The target is an HhH-GPD domain-containing protein from Bacteroidales, a member of a family known for DNA repair enzymes. The sequence used here may be a single domain of the protein.

Target sequence: MREVMVQYLQHRLLKWFDENHRIFPWREDQATKYQQIVSEILLQRTKAETVAKYYDTFFSKFPDWNALANASLEELEEIMKPLGLYHHRARRLYKLGEDIRRRGGRIPGDENELRDSGFIGLYVTNAFELFILKNRKPLLDVNMSRLLKRYFKPGDFIDVRHDKEIQELANDIIEVRRCKELNWAILDYAALVCKVRNPLCGKCVLNKYCRYYELFQGDVTEKPE

Starting design, a 63-residue minibinder: MMSEEEFEERMKMYAESLGMTTAELKKELKEAIRNGTADDLMEDLQYYLPGYTIEELKEILSQ

Structure prediction before any mutation:
């Protein structure tokens, strides 16, 4: 049953993605590896539309790893002021820049170097592996977790960083030839259809096997006891 | 609304996801609410603290 549900999700979302995907500058062919991974760092705590809005401003100021490595904390705080938690996020980027300087301007070339680097956290390291190292890894954040939990096993809150079940499930799901596109498809679907508030279950291409839809057919505002 | 104990547990998990202490997160959330950037955090807030509005969080964090 789980294998059937996984294959159904993979097929339906890749088909949907081919016709309906969101368009972002960090997904375009002209985006550098630098632009790709820094955008993923910004995406952790910021809506994708907001990151897209500030993309040109950020990368005009800090166009490459050398520029980021030489940025002062004050410069980073100034450019990130429109973002929530900007003091914290600026400190994280500043520490990443220090790591890059310490490494002579070189980013990690393999998983061992990545593990010992300033690229910190499950999402960021998975994004680095997916986009830079070309390894099949899930872009597992709160949005992907929401979709996967609703589809496979609705229930209580989980901490994505410490829940092995959701991590293993995400790894299984994205183990396909079109791994990058499926990752984006899940995130786009979570943003456009399987929304935090008022999910559009009536038009969801996954509703045949979706456990959330089965339990709450047509009334997603109903609270579980 | 969740219990006070559950709220603090959720705040701790949220802070840990950011590499922050709970006290640091509460301070930066207050600033984000004050300066209008808290809407940018809504995906995280709905994940860790479902069912709270920004206005409700402002009241709770002022205590």
């Amino acid at each position: 049953m789980r294998e059937v549900m996984v294959q159904y999700l993979q097929h339906r979302l890749l088909k949907w993605f081919d016709e309906n995907h969101r368009i972002f500058p960090w997904r375009e062919d002209q985006a550098t590896k630098y632009q790709q991974i820094v955008s993923e760092i910004l995406l952790q705590r910021t809506k994708a539309e907001t990151v897209a809005k500030y993309y040109d401003t950020f990368f005009s100021k800090f166009p490459d790893w050398n520029a980021l490595a030489n940025a002062s904390l004050e410069e980073l705080e100034e450019i990130m002021k429109p973002l929530g938690l900007y003091h914290h996020r600026a400190r994280r980027l500043y520490k990443l820049g220090e790591d890059i300087r310490r490494r002579g301007g070189r980013i990690p070339g393999d998983e061992n170097e990545l593990r010992d680097s300033g690229f910190i956290g499950l999402y960021v390291t998975n994004a680095f592996e997916l986009f830079i190292l070309k390894n099949r890894k899930p872009l597992l954040d709160v949005n992907m977790s929401r979709l996967l939990k609703r589809y496979f096993k609705p229930g209580d809150f989980i901490d994505v960083r410490h829940d092995k079940e959701i991590q293993e499930l995400a790894n299984d799901i994205i183990e396909v030839r079109r791994c990058k596109e499926l990752n984006w498809a899940i995130l786009d679907y979570a943003a456009l259809v399987c929304k935090v508030r008022n999910p559009l279950c009536g038009k969801c291409v996954l509703n045949k096997y979706c456990r959330y839809y089965e339990l709450f057919q047509g009334d997603v505002t109903e609270k579980p006891e | 609304m969740m219990s006070e104990e559950e709220f603090e547990e959720r705040m701790k998990m949220y802070a840990e996801s950011l590499g922050m202490t709970t006290a640091e997160l509460k301070k930066e959330l207050k600033e984000a609410i004050r300066n209008g950037t808290a809407d940018d955090l809504m995906e995280d807030l709905q994940y860790y603290l479902p069912g709270y509005t920004i206005e409700e969080l402002k009241e709770i964090l002022s205590q």

The site comprises the target's loop around R45, a stretch from P82 to H88, and a loop from F157 to R161, with V142 and V196 also within reach. The binder meets it with its first three helices. All structures and binding changes described here are computed predictions, with no laboratory measurement behind them. Each variant is compared with the baseline, the best design up to that point, and changes always refer to binder positions.

## Variant 1: L18Y/E28Q

With L18Y/E28Q, predicted binding is reduced. Y18, at the end of helix 1, keeps the leucine's contacts with target R45, L85 and H88. In helix 2, E28 forms a salt bridge with target R91 and a hydrogen bond to the H88 backbone, whereas Q28 retains only a contact with L85. The lost carboxylate is a plausible cause, although the changes are not separated.

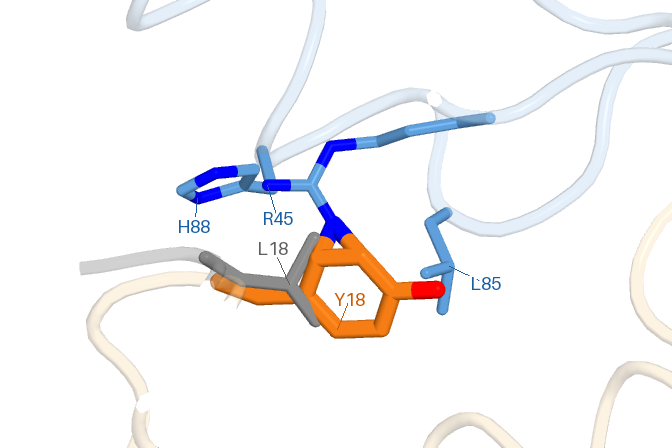
L18Y beside target R45, L85 and H88, with the old side chain gray, the new one orange and target residues blue. The close-ups each come from a single predicted structure, whose polar contacts are dashed; the text goes by what most predictions agree on, which may be fewer bonds.

## Variant 2: R10Q/L18I/L29M/D39E

The R10Q/L18I/L29M/D39E variant is expected to be a much weaker binder. In the baseline, R10 rests against target F157 and L18 against R45 and L85, while L29 and D39 only graze the target. The variant cannot be placed reliably, so its contacts offer no way to apportion the loss.

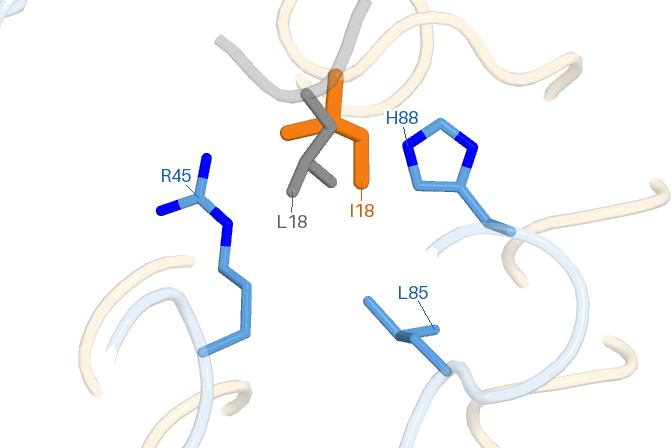
L18I with target R45, L85 and H88.

## Variant 3: S17Q/E28L

S17Q/E28L sharply reduces predicted binding, and the binder's position becomes uncertain. Glutamine demands more room than S17, which lies against target R161 in helix 1. Leucine can reproduce neither the hydrogen bond nor the salt bridge of E28. Either change could be responsible.

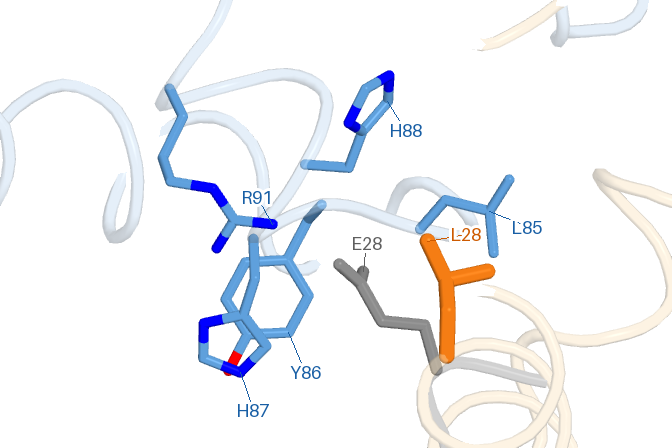
E28L, laid onto the earlier design's pose, with target L85, H87, H88 and R91.

## Variant 4: L18E

Predicted binding is essentially unchanged by L18E. The glutamate preserves the leucine's contacts and adds salt bridges to target R45 and R92. An acid suits these arginines, but the cost of stripping water from the charges may cancel the benefit. The starting design remains the baseline.

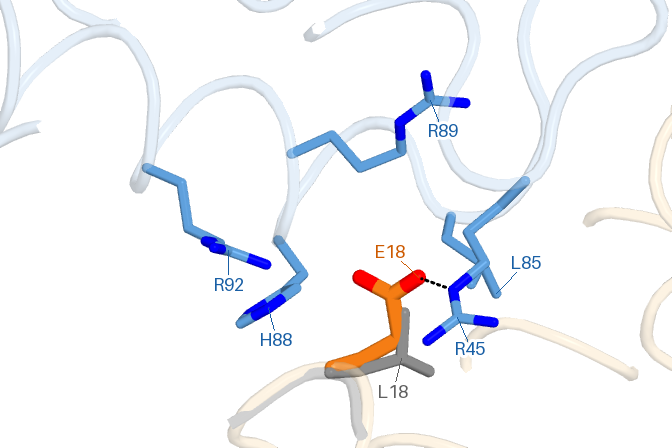
L18E with target R45, L85, H88 and R92.

## Variant 5: E16W/E28S/L29I/D40E

E16W/E28S/L29I/D40E yields what is expected to be a far weaker binder, with no dependable arrangement on the target. W16 removes a charge that sits close to the like-charged target D159. However, S28 is probably too short for the glutamate's partners, and lengthening D40 in helix 3 may disturb its hydrogen bonds to target T46 and T50. No single cause can be identified.

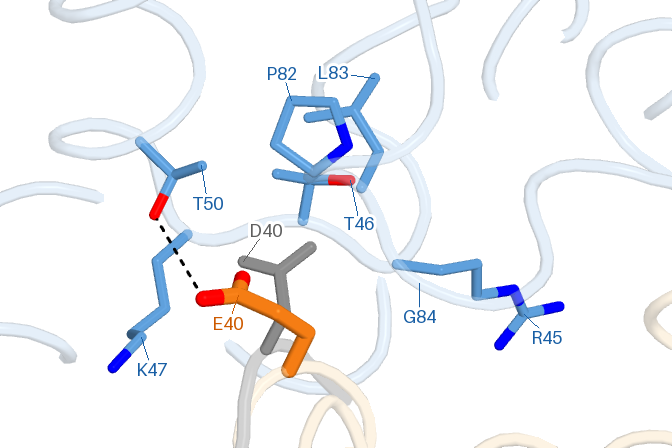
D40E with target T46, K47 and T50.

## Variant 6: L18D/L61F

L18D/L61F improves predicted binding and becomes the baseline. D18 gives up the leucine's nonpolar contacts for salt bridges with target R45 and R92, while keeping its backbone hydrogen bond to H88. Binder Y14 now settles against target R45, and E28 gains a hydrogen bond to the Y86 backbone.

Position 61, in helix 4, has no persistent target contact with either side chain, though it could influence the binder's fold. Since E18 makes the same salt bridges without benefit, charge pairing alone is an insufficient explanation.

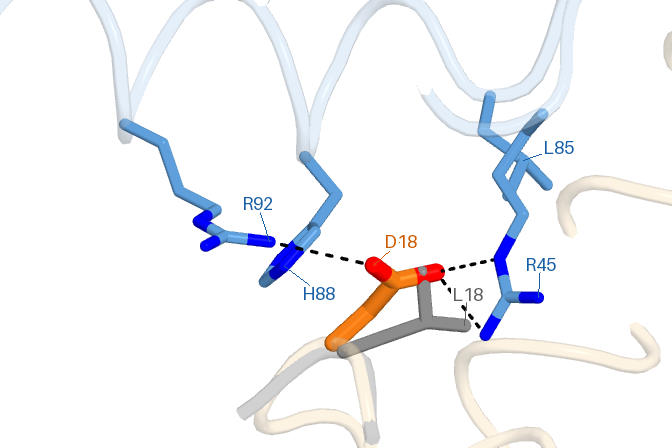
L18D with target R45, H88 and R92.

## Variant 7: G19A

G19A leaves predicted binding about the same and is not retained. The glycine, in the loop after helix 1, only brushes target H88, and the alanine makes no lasting contact. The added methyl group apparently has little to engage.

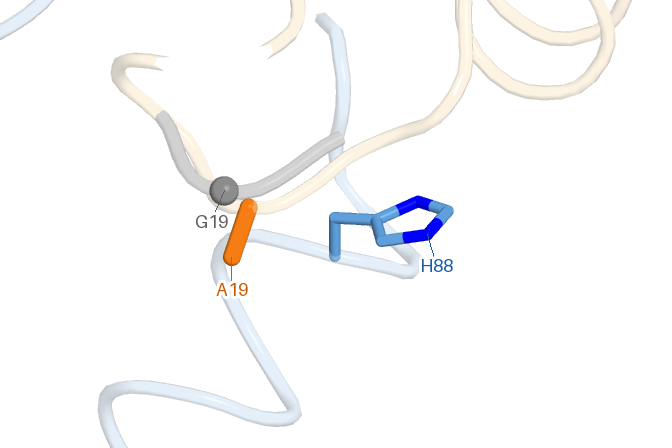
G19A near target H88.

## Variant 8: L25I

Predicted binding is likewise unchanged with L25I, which is set aside. Both side chains reach from helix 2 to target L85, suggesting that this hydrophobic contact is insensitive to where the side chain branches.

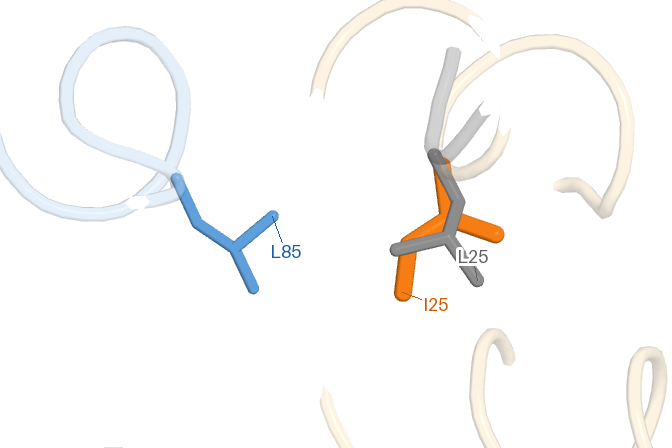
L25I beside target L85.

## Variant 9: E28K/L41I/Q46L/Y47T

For E28K/L41I/Q46L/Y47T, predicted binding is greatly reduced, and no trustworthy complex emerges. K28 puts a positive charge where glutamate accepts hydrogen bonds from the target's Y86 to H88 backbone. In helix 3, threonine is unlikely to cover target V142, R146 and F157 as Y47 does, and I41 alters the side chain lying over G84 and L85. Q46 is peripheral. Several liabilities therefore coincide.

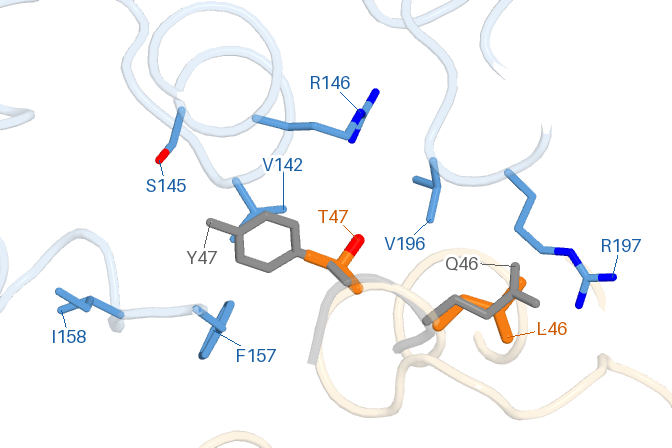
Y47T and Q46L with target V142, F157, V196 and R197.

## Variant 10: Y14R/Y48V

Y14R/Y48V is expected to bind about as well as the baseline and is not adopted. R14 still lies along target R45, despite their like charges, while V48 contacts target I158 and D159 in place of F157. Binder R10 and M13 also lose their side-chain contact with F157, but R10 gains a salt bridge to target D156. The losses and gains may offset each other.

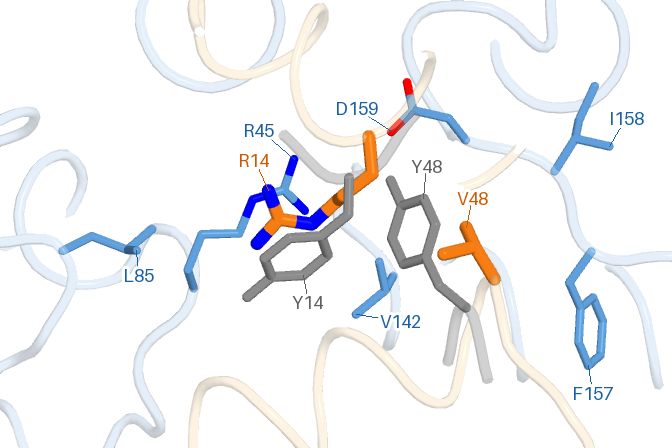
Y48V and Y14R with target R45, F157, I158 and D159.

## Variant 11: D44S

D44S is expected to be a stronger binder and becomes the baseline. The serine, in helix 3, stays against target R45 but gives up the aspartate's salt bridge. Binder Y47 exchanges a hydrogen bond to target S145 for one to the I158 backbone.

The gain belongs to this single change, though the contacts do not fully explain it. With binder D18 already pairing with R45, a second carboxylate may cost more to bury than it returns.

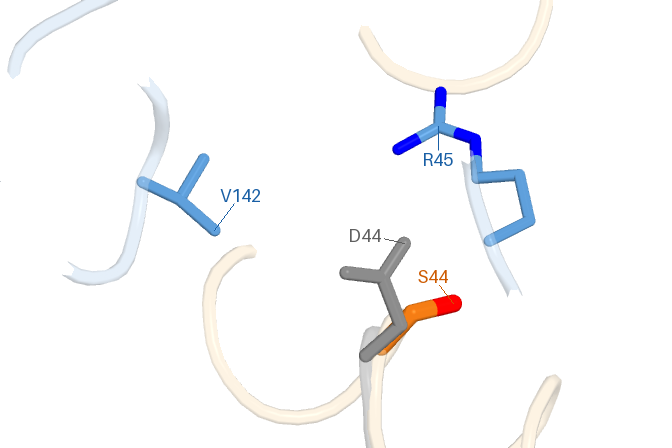
D44S with target R45 and V142.

## Variant 12: Y14W/S17W

Predicted binding falls substantially with Y14W/S17W. W14 keeps the tyrosine's contacts with target R45 and also reaches L85. W17 spreads over R45, V160 and R161 but loses the serine's hydrogen bond to R45. In helix 3, E43 no longer rests on target K47, and Y47 loses its bond to I158. The two large rings may unsettle the neighboring helix despite touching more of the target.

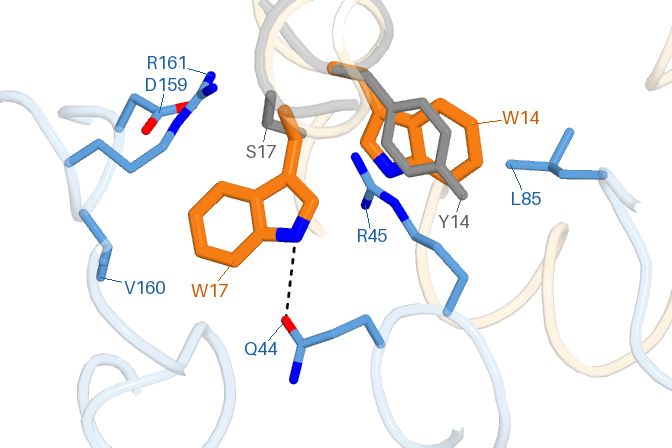
S17W and Y14W with target R45, L85, V160 and R161.

## Variant 13: M13S/L25V

M13S/L25V improves predicted binding, and both changes are carried forward. S13, in helix 1, remains against target F157 and adds a hydrogen bond to D159, which methionine does not make. V25 no longer reaches target L85 consistently. Binder E16 gains a salt bridge to target R161, and Y48 a contact with V142. Smaller side chains may let the binder seat better against this loop, but neither change is tested alone.

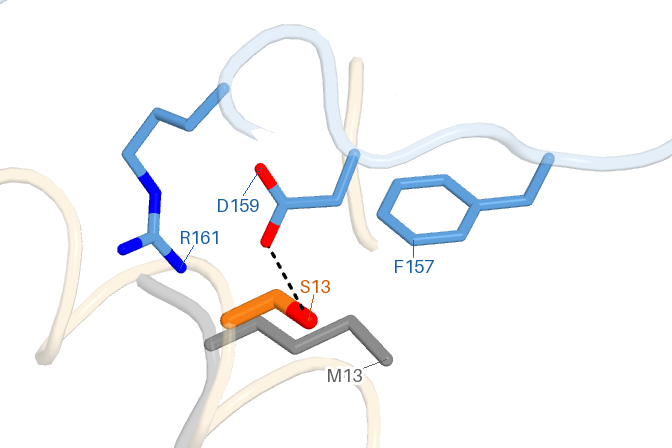
M13S with target F157, D159 and R161.

## Variant 14: E28Y/T53I

The E28Y/T53I variant is expected to be a much weaker binder. Y28 contacts target L85, H87 and H88 but loses the glutamate's hydrogen bonds to the Y86 to H88 backbone. Binder L41 also loses contact with target G84. Because the loop residue T53 only skims target R197, position 28 is the likelier cause: an aromatic ring seems a poor substitute for a carboxylate facing backbone amides.

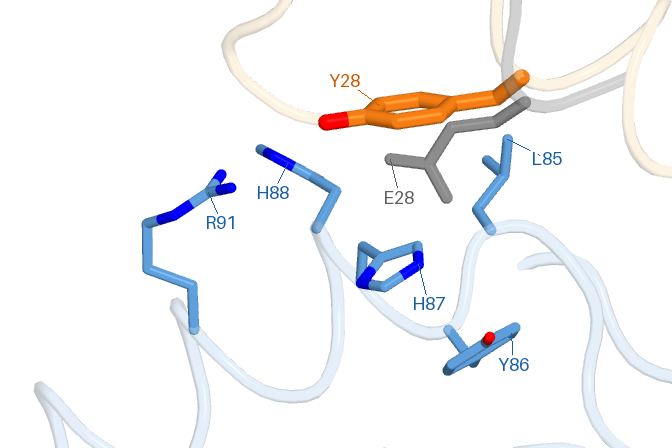
E28Y with target L85, Y86, H87 and H88.

## Variant 15: E6K/N35D/T37V/Q46M

With E6K/N35D/T37V/Q46M, predicted binding is improved, making this the new baseline. In helix 3, V37 keeps the contact with target P82 while replacing a hydroxyl with a methyl group. M46 lies against target V196 and R197, which glutamine scarcely reaches, and the backbone hydrogen bond to R197 passes from binder P50 to Y52.

Positions 6 and 35 have no stable target contact before or after. Better nonpolar contact along helix 3 is a reasonable inference, but the credit belongs to the set.

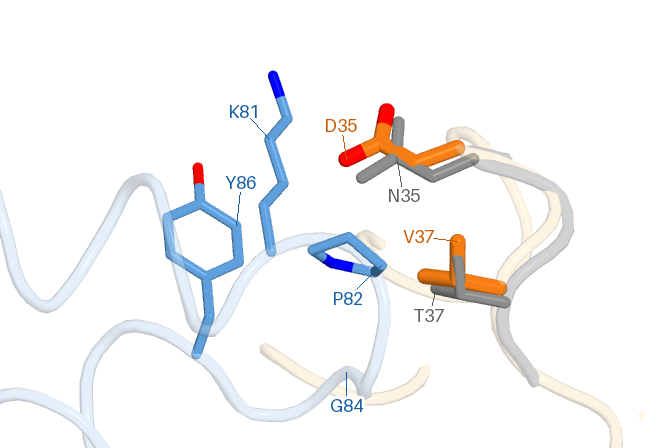
T37V and N35D with target K81, P82, G84 and Y86.

## Variant 16: D18L

Restoring the original leucine with D18L leaves predicted binding unchanged, so D18 stays. L18 loses the salt bridge to target R45 but still touches that residue and keeps the backbone hydrogen bond to H88. The charge thus appears dispensable in this background, a further reason not to credit the gain in variant 6 to aspartate alone.

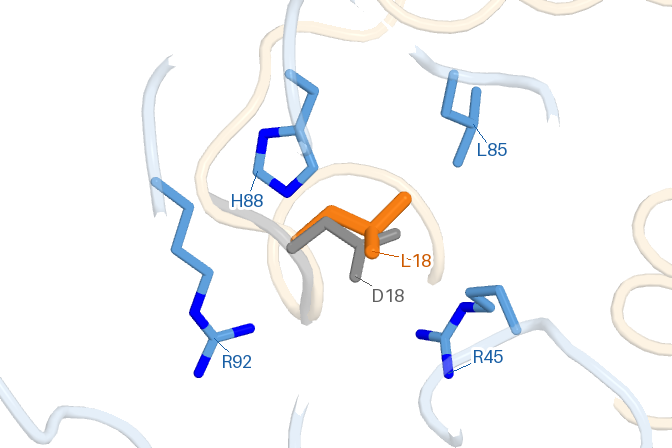
D18L with target R45, L85, H88 and R92.

## Variant 17: Y14D

Y14D reduces predicted binding. The aspartate keeps the backbone hydrogen bond to target R45 and forms a salt bridge with it, but the ring's contact is gone. Binder S13 and S17 also lose their hydrogen bonds to target D159 and R45, respectively. Together with the tolerance of R14 in variant 10, this suggests that covering R45 matters more here than complementing its charge.

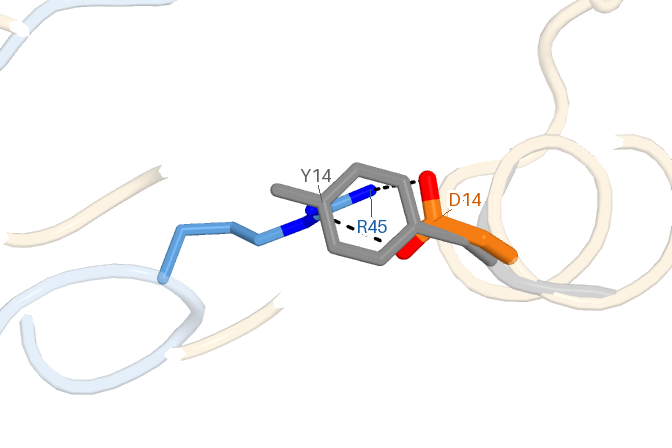
Y14D beside target R45.

## Variant 18: D18Y/Y48E

D18Y/Y48E is expected to be a far weaker binder. Y18 trades its salt bridge with target R45 for contacts with L85 and H88. E48 pairs with R45 and still touches F157, but leaves V142. In helix 1, E16 and S17 disengage from target R161. Bulk at position 18 and a charge beside a hydrophobic patch are both plausible causes.

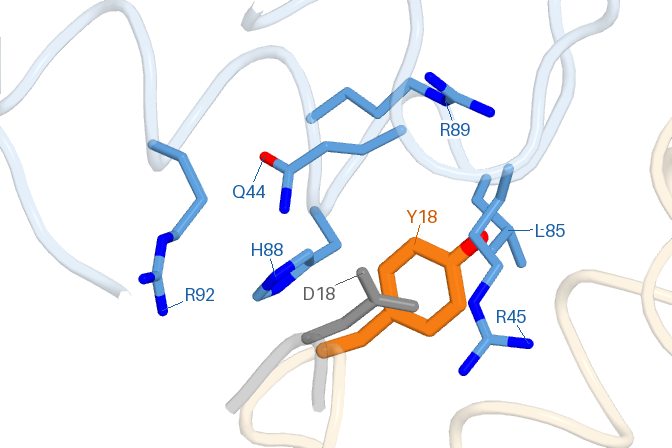
D18Y with target R45, L85, H88 and R92.

## The final design and what the site favors

Variant 15 is the best design overall, carrying E6K/M13S/L18D/L25V/N35D/T37V/D44S/Q46M/L61F. Its interface is modelled with confidence, and it is expected to be a much stronger binder than the starting design.

Final sequence: MMSEEKFEERMKSYAESDGMTTAEVKKELKEAIRDGVADDLMESLMYYLPGYTIEELKEIFSQ

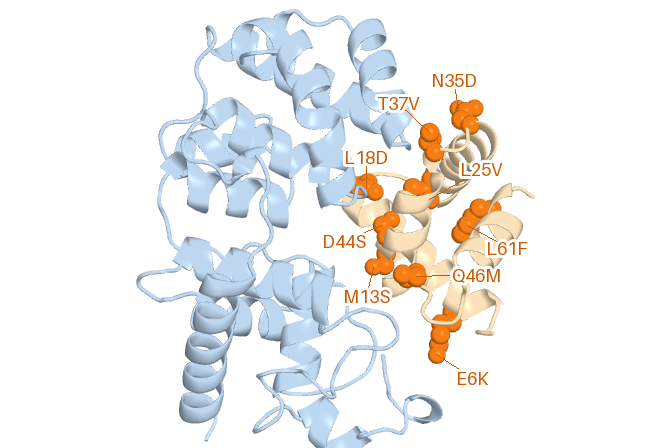
The final complex, with the target pale blue, the binder pale orange and side chains that differ from the start as orange spheres.

The predictions favor glutamate at binder position 28, hydrogen bonded to the target's Y86 to H88 backbone. Every variant replacing it fares worse, although each carries other changes. Around target R45, they favor a large side chain such as tyrosine at position 14 and serine over aspartate at 44. Position 18 accepts aspartate, leucine or glutamate, while both variants with tyrosine there lose ground.

At the target's F157 to R161 loop, the favored design places small hydrogen-bonding serines at 13 and 17 and pairs E16 with R161. Binder Y47 and Y48 cover target V142 and F157, although valine at 48 is tolerated alongside R14. Along the rest of helix 3, nonpolar V37, L41 and M46 meet target P82, L85 and V196, respectively, and D40 hydrogen bonds to T50 and the K47 backbone.

The predictions argue against replacing E28, placing tryptophans at both 14 and 17, and adding acids simply because target R45 is near. No single change that creates a salt bridge to that arginine improves predicted binding, and one that removes such a bridge does.